The target is an enamine/imine deaminase from the Rhizobium/Agrobacterium group. The site on it combines helices, strands and a loop, and the binder is a 120-residue nanobody.

Target sequence: MAIEHLPVDEASPLQTVHIIGQIASTTIGAGVGAQTIEILDRIDALLSDAGTDRSELVQANIWLRDLKAFGEMNTVWERWVTPGATPRRTTFEDCDLPRLCDIRVDVIAWRKTQGFEPT

Starting binder sequence: EVQLLESGGGEVQPGGSLRLSCAASGFTVSRYEMSWYRQAPGKQREWVSVINPQGKLGYAESVKGRFTISRDNAKNTLYLQMSSLRAEDTAVYYCARYGTSRGRGSHYSWGQGTLVTVKP

The predicted pose of the binder on its target:
């Protein structure tokens, strides 16, 4: 019982959902807090469309244009993640994000298959 | 085994200064997103400052210009230099590493905290 999780990079695409390169569209230019809210709402919708949800997240990478905005992002993030089921997270600074985009997010989650089989 | 041991707290007059230390073991401080948090009695935990693996710094607006986060990679230690202290800075200060220990159970690894009291 020593395996904490499967390495996500080695997992079959049929087992995982990869939501990559998420940036704001309606809240660009409105600051990192608003952009984070928009991005996480979109990630929820994409996870739901794929039959999973945020409680199945295993990894998140976050790029901020300016790390000084970390607290604003983190306040939104901590309210959003499922307690006890938080992914690994790494936050980077990347001043080369697209113009007016203050944040980009990638996530990886497990697919859900339980509870959907008809009997 | 990840351990974080805060020290340097104490009583200080308004306008005074303190330096907090967080000695880390079981991991390399410079490879992780490291933060200081604080919790005043009866209040929720509040983020104070972050240093990331690139060495970039972030501060809460309430402490910007008064607090400085730094690290000493040779000593594997995180610091918080606090100056121009105010009564509202009174809290237990925690060093935190974001990330899980093994498995999916922990948002942060935390130290035990060090108390800072700014007397009116």
């Amino acid at each position: 019982m020593a395996i904490e999780h499967l390495p996500v990079d080695e997992a079959s695409p049929l087992q995982t959902v990869h939501i990559i390169g998420q940036i704001a569209s309606t809240t660009i230019g409105a600051g990192v807090g608003a952009q984070t809210i928009e991005i996480l709402d979109r990630i929820d919708a994409l996870l739901s469309d794929a039959g999973t949800d945020r409680s199945e997240l295993v990894q998140a990478n976050i790029w901020l244009r300016d790390l000084k905005a970390f607290g604003e992002m983190n306040t939104v993030w901590e309210r959003w993640v499922t307690p006890g089921a938080t992914p690994r997270r790494t936050t980077f600074e990347d001043c080369d994000l697209p113009r007016l985009c203050d944040i980009r997010v990638d996530v990886i989650a497990w697919r859900k298959t339980q509870g959907f089989e008809p009997t | 085994e990840v351990q974080l041991l805060e020290s340097g707290g104490g009583e200080v007059q308004p306008g005074g200064s303190l330096r907090l230390s967080c000695a880390a073991s079981g991991f390399t401080v410079s490879r992780y997103e490291m933060s200081w948090y604080r919790q005043a009695p009866g209040k929720q935990r509040e983020w104070v400052s972050v240093i990331n693996p690139q060495g970039k710094l972030g501060y809460a607006e309430s402490v910007k210009g008064r607090f400085t986060i730094s690290r000493d990679n040779a000593k594997n230690t995180l610091y918080l230099q606090m100056s121009s202290l105010r009564a509202e800075d009174t809290a237990v200060y925690y060093c935190a590493r974001y990330g899980t220990s093994r498995g999916r159970g922990s948002h942060y690894s935390w130290g035990q905290g060090t108390l800072v009291t700014v007397k009116p």

Numbering is sequential along each chain, with no antibody scheme applied. The target's helices present Leu67, Lys68, Phe70, Gly71, Asn74, Trp77 and Glu78, its loop Thr86 and Pro87, and its strands Arg88 to Glu93. All structures and binding effects here are computed, not measured. Each design is made from the incumbent, the best so far, and compared with it.

## Design 1

For N52S with Y108H, the predicted result is a loss of binding relative to the starting incumbent. Binder Asn52 originally rests against target Leu67, and binder Tyr108 hydrogen-bonds to target Asn74 and Glu78. The shorter replacements may fall short of these partners, but the variant has no reliable pose to confirm this.

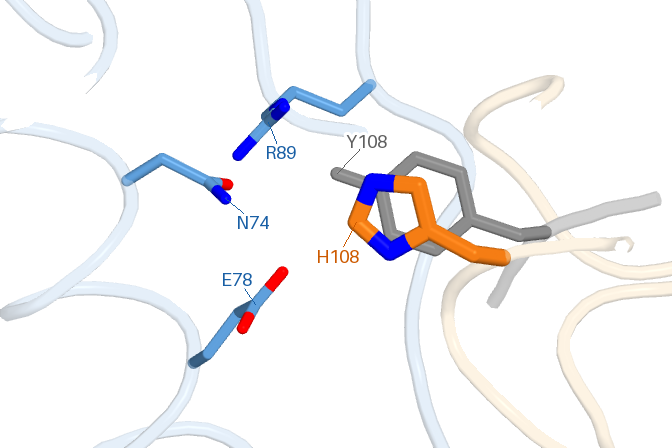
Y108H beside target Asn74, Glu78 and Arg89, with the old side chain gray, the new one orange and target residues blue. In every panel, a dashed line is a polar contact in that particular model; the text follows the consensus of the predictions, so the two can differ.

## Design 2

After S35R, Y59F and Y98A, the binder is predicted to hold on far more loosely than the incumbent. Alanine cannot reproduce binder Tyr98's hydrogen bond to target Trp77, and offers little to pack against target Arg89. Binder Ser35 and Tyr59 only graze the target, though a long arginine could crowd the interface. The new pose is uncertain.

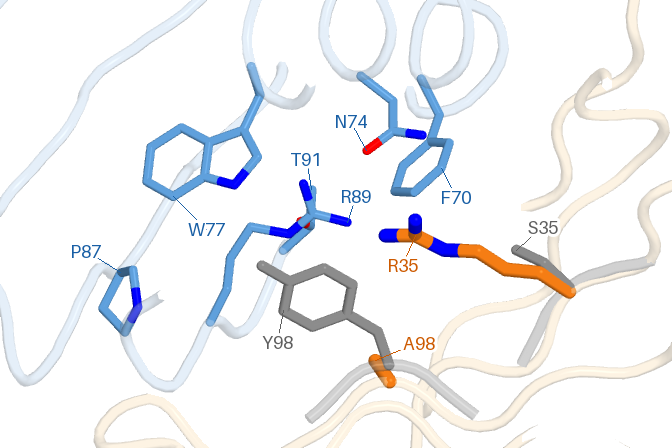
Y98A and S35R, laid onto the incumbent's pose, near target Phe70, Trp77 and Arg89.

## Design 3

The binder with N52K and S106H is predicted to underperform the incumbent by a wide margin. Lysine would bring a charge beside hydrophobic target Leu67, and histidine adds bulk where binder Ser106 skims target Thr86. Without a dependable pose, either could be responsible.

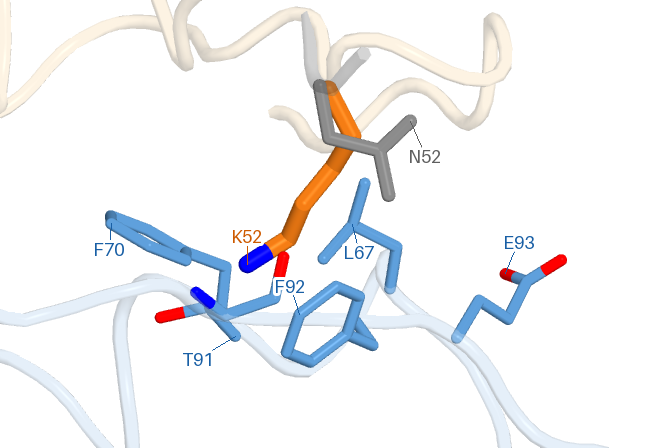
N52K, laid onto the incumbent's pose, near target Leu67, Thr91 and Phe92.

## Design 4

With E33R and L57V in place, modelled binding is far weaker. Binder Glu33 forms a salt bridge with target Arg89 and hydrogen-bonds to both the backbone and side chain of target Thr91, whereas binder Leu57 makes little contact. No clear pose emerges, but reversing the charge plausibly turns attraction into repulsion.

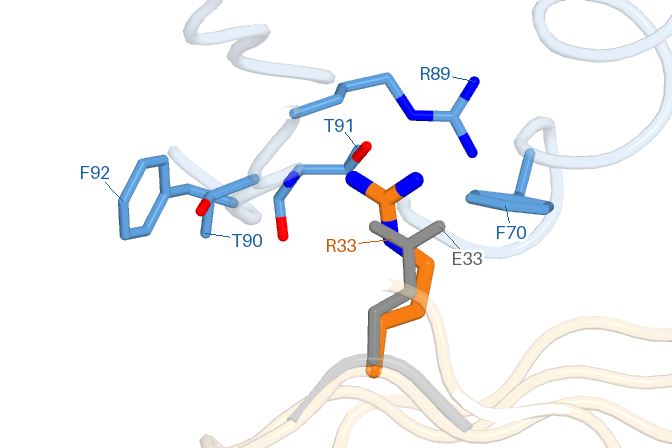
E33R, laid onto the incumbent's pose, near target Phe70, Arg89 and Thr91.

## Design 5

For Y98E with T100S, the predicted result is a gain in binding, and this design becomes the incumbent. The pose shifts: binder position 98 leaves target Trp77 and Arg89 to pack against Phe70 and hydrogen-bond to Asn74, close to the like charge of target Glu78. Binder Ser100, like the threonine before it, touches the target only lightly. The contacts do not readily explain the gain.

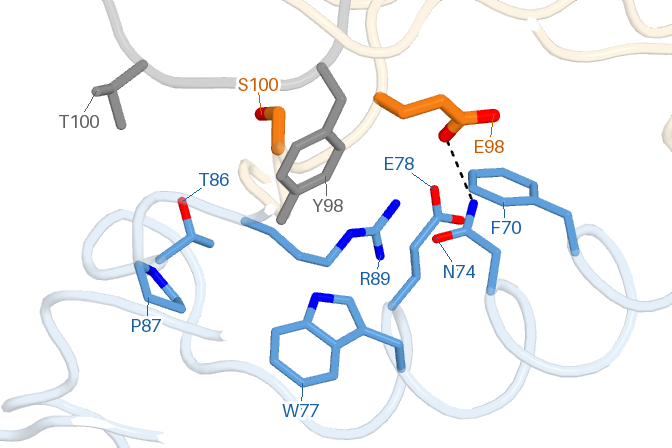
Y98E and T100S near target Phe70, Asn74, Glu78 and Thr86.

## Design 6

After Y32D, N52L and R104G, the binder is predicted to grip far more tightly than the incumbent, and all three replacements carry forward. Binder Asn52, by now hydrogen-bonded to the backbone of target Thr91, gives way to a leucine lying against target Leu67 and Thr91. The pose shifts, and binder Gln54 picks up a bond to that backbone. A better hydrophobic fit is a reasonable inference, although binder positions 32 and 104, with no steady contact before or after, could contribute indirectly.

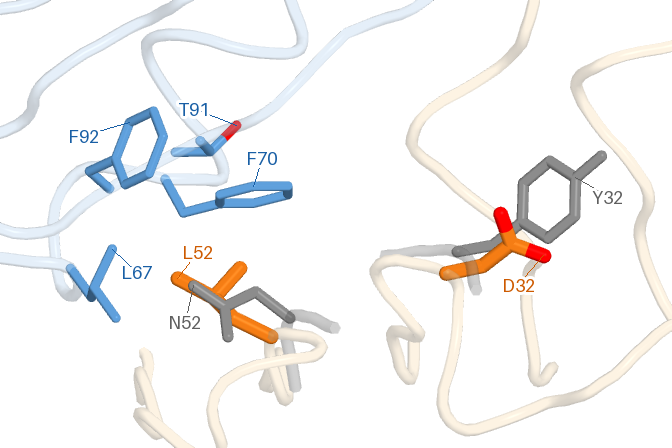
N52L and Y32D with target Leu67, Phe70, Thr91 and Phe92.

## Design 7

The binder with E33Y and R102Y falls far below the incumbent in predicted binding. Binder Arg102 only brushes target Arg88, so suspicion falls on position 33, where neutral tyrosine cannot keep the salt bridge to target Arg89. The variant cannot be placed with confidence.

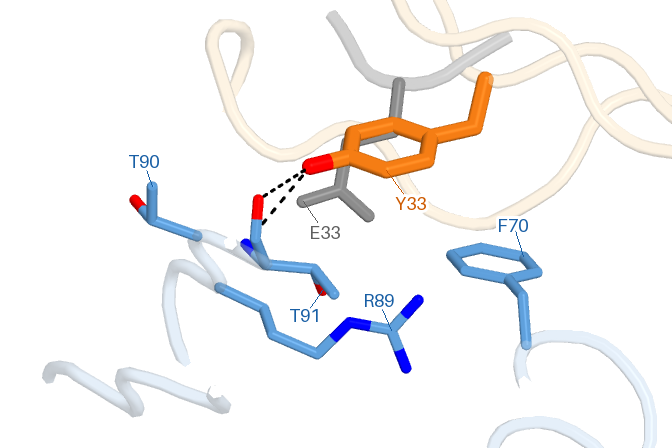
E33Y near target Phe70, Arg89 and Thr91.

## Design 8

Once G58A and R102K are made, the binder is expected to bind far more loosely. Both positions previously make only slight contact. Now binder Ala58 meets target Leu67, and binder Lys102 forms a salt bridge with target Glu56 and a backbone bond with Thr86. Elsewhere, binder Gln54 loses its bond to target Thr91, and binder Glu61 its packing against target Lys68. With so much gained, the contacts leave the large drop unexplained.

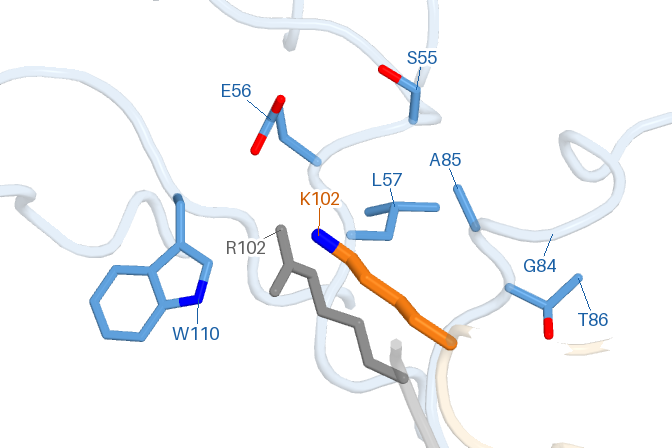
R102K near target Glu56, Ala85 and Thr86.

## Design 9

For L52Y, Y59W and S100Y, the computed result is a large loss of binding. Binder Leu52 sits against target Leu67 and Thr91, binder Ser100 bonds backbone to backbone with target Arg89, and binder Tyr59 grazes target Lys68. Three larger aromatic side chains may simply not fit, though no trustworthy pose shows where.

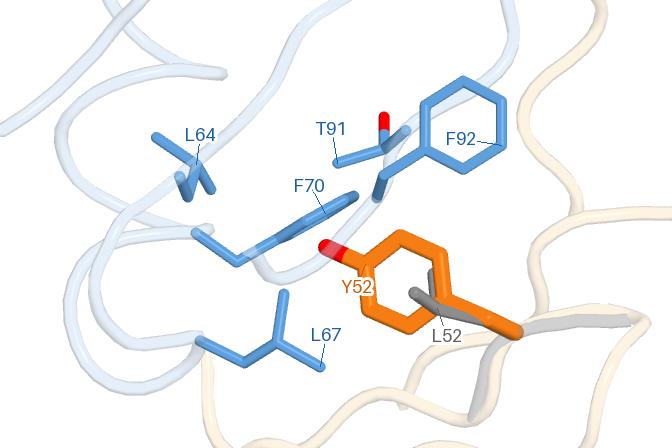
L52Y, laid onto the incumbent's pose, near target Leu67, Thr91 and Phe92.

## Design 10

After V50W and G58M, the predicted hold is far looser than the incumbent's. Binder Val50 already lies against target Phe70, and binder Gly58 just reaches target Leu67. The pose is unresolved, but added bulk may keep the binder from seating on this helical surface.

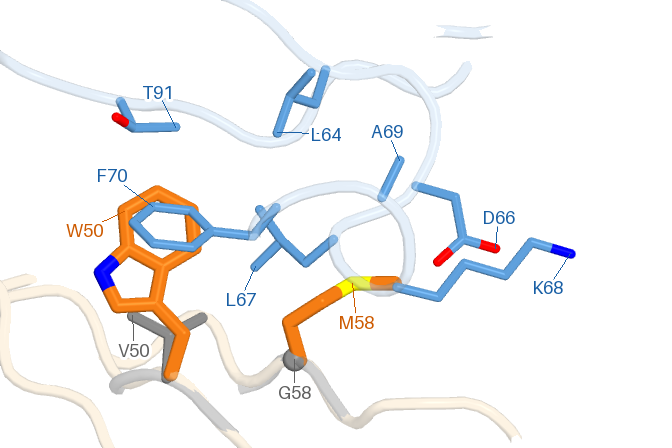
V50W and G58M, laid onto the incumbent's pose, near target Leu67, Lys68 and Phe70.

## Design 11

The binder with E33L and Q54Y is predicted to trail the incumbent badly. In a shifted pose, binder Leu33 contacts target Phe70 but gives up the salt bridge to Arg89 and both hydrogen bonds to Thr91. Binder Tyr54 also loses glutamine's bond to target Thr91. Binder Glu98 now pairs with target Arg89, apparently without making up for the lost polar network.

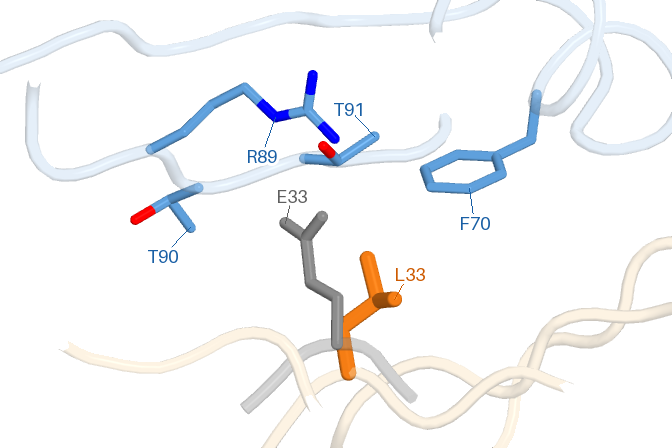
E33L near target Phe70, Arg89 and Thr91.

## Design 12

With E33W, G99Y and S101W installed, modelled binding is far weaker. Tryptophan removes the binder's acidic partner for target Arg89, and large rings arrive at binder positions 99 and 101, which previously make little or no contact. Lost charge pairing and crowding are both plausible, with no firm pose to separate them.

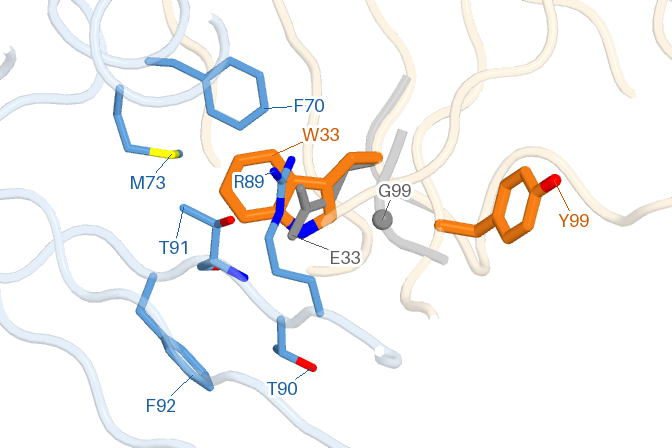
E33W and G99Y, laid onto the incumbent's pose, near target Phe70, Met73 and Arg89.

## Design 13

For G58E with S100T, the prediction is a large loss of binding relative to the incumbent. Binder Glu58 presses against target Leu67 and Lys68, while binder Trp47 and Glu61 lose their contacts with that lysine, including a salt bridge. Binder Thr100 bonds to the backbone of target Thr86 instead of Arg89. All three replacements of binder Gly58 accompany large losses, suggesting little room there, though none is tested alone.

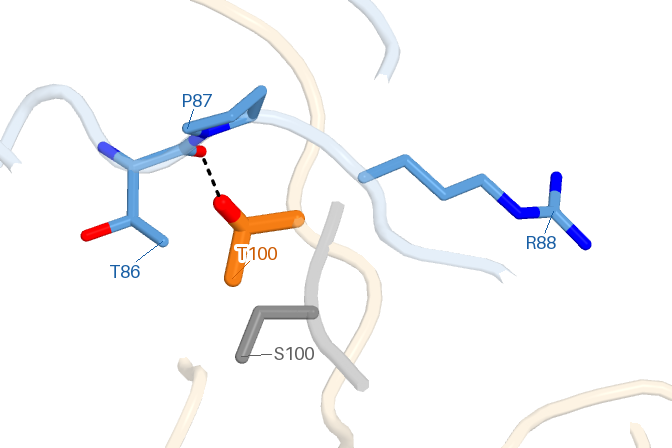
S100T near target Thr86, Pro87 and Arg88.

## Design 14

After R31K, the binder is predicted to hold on about as tightly as the incumbent, which stays. Neither side chain contacts the target steadily, and the positive charge is preserved, which probably explains the tolerance despite small contact changes elsewhere.

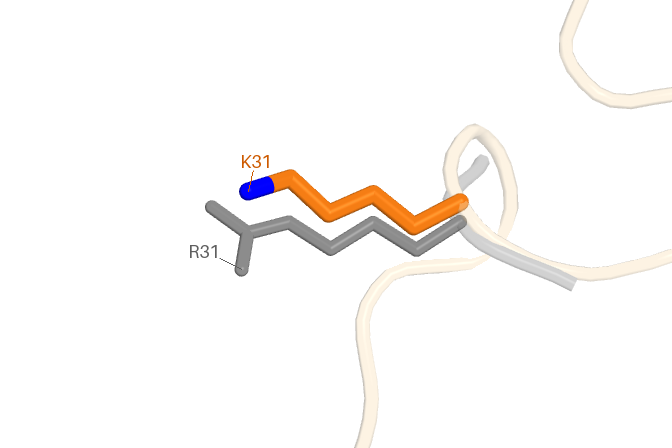
R31K, with no target residue close enough to be drawn.

## Design 15

The binder with Q54N, G99S and S100G roughly matches the incumbent in predicted binding and is not carried forward. Binder positions 54 and 100 lose their hydrogen bonds to the backbones of target Thr91 and Arg89, respectively, while binder position 99 remains without steady contact. Those two bonds therefore appear dispensable, unless the replacements offset one another.

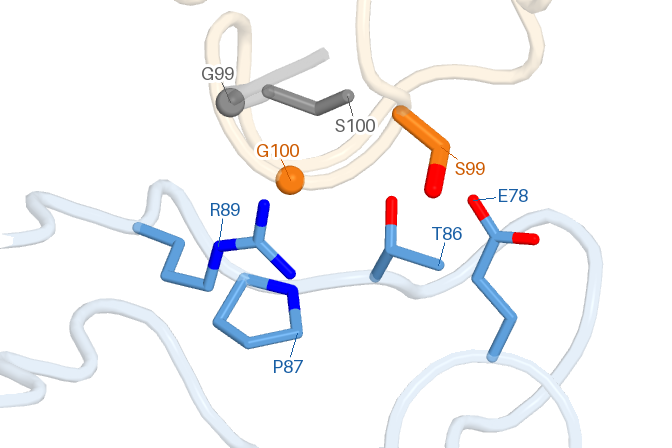
S100G and G99S with target Glu78, Thr86, Pro87 and Arg89.

## Design 16

Once E98Y is made, the binder is predicted to bind more tightly, and it becomes the incumbent. The restored tyrosine trades glutamate's contacts with target Phe70 and Asn74 for hydrogen bonds to Trp77 and Glu78 and packing against Arg89. As the pose shifts, binder Leu52 reaches target Phe92 and binder Ser100 bonds to target Arg88. This lone replacement earns the credit, probably because a hydrogen-bond donor suits target Glu78 better than a like charge. It also hints that T100S drives the gain in Design 5, although the backgrounds differ.

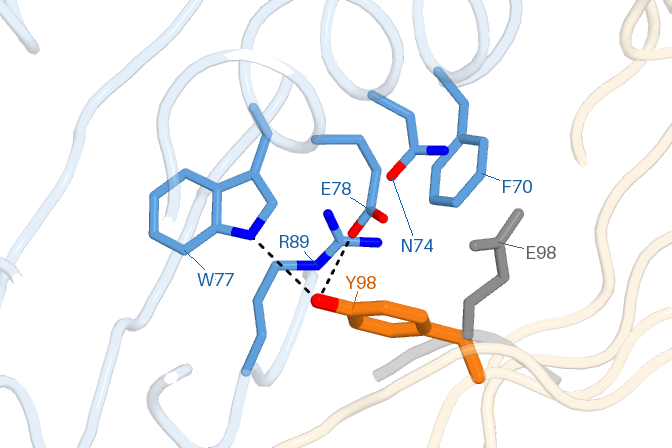
E98Y near target Trp77, Glu78 and Arg89.

## What the target wants

Design 16 is the best overall, with predicted binding far above the start and a confidently modelled interface. Its net replacements are Y32D, N52L, T100S and R104G.

Final binder sequence: EVQLLESGGGEVQPGGSLRLSCAASGFTVSRDEMSWYRQAPGKQREWVSVILPQGKLGYAESVKGRFTISRDNAKNTLYLQMSSLRAEDTAVYYCARYGSSRGGGSHYSWGQGTLVTVKP

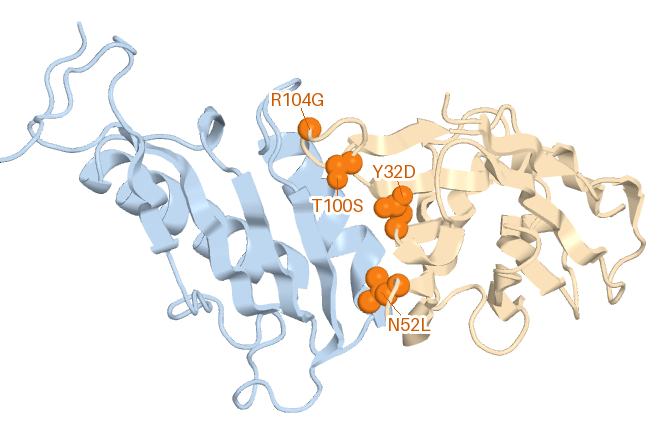
The final complex, with the target pale blue, the binder pale orange and side chains that differ from the start as orange spheres.

The predictions favor a binder with glutamate at 33, pairing with target Arg89 and Thr91, and tyrosine at 98, bonding to target Trp77 and Glu78. They favor a hydrophobic patch of binder Trp47, Val50 and Leu52 over target Leu67, Phe70 and Phe92. Binder Tyr37 and Tyr108 add hydrogen bonds to target Asn74, and binder Ser106 bonds to target Thr86, Pro87 and Arg89. Small residues fare best at two binder positions: glycine at 58, and serine or possibly glycine at 100.

The predictions disfavor losing the binder's acid at 33, placing one at 98, putting lysine or tyrosine at 52, and adding bulk at 50, 58 or 100. Of these preferences, only tyrosine over glutamate at 98 rests on a single replacement; the others are inferred from replacements made together.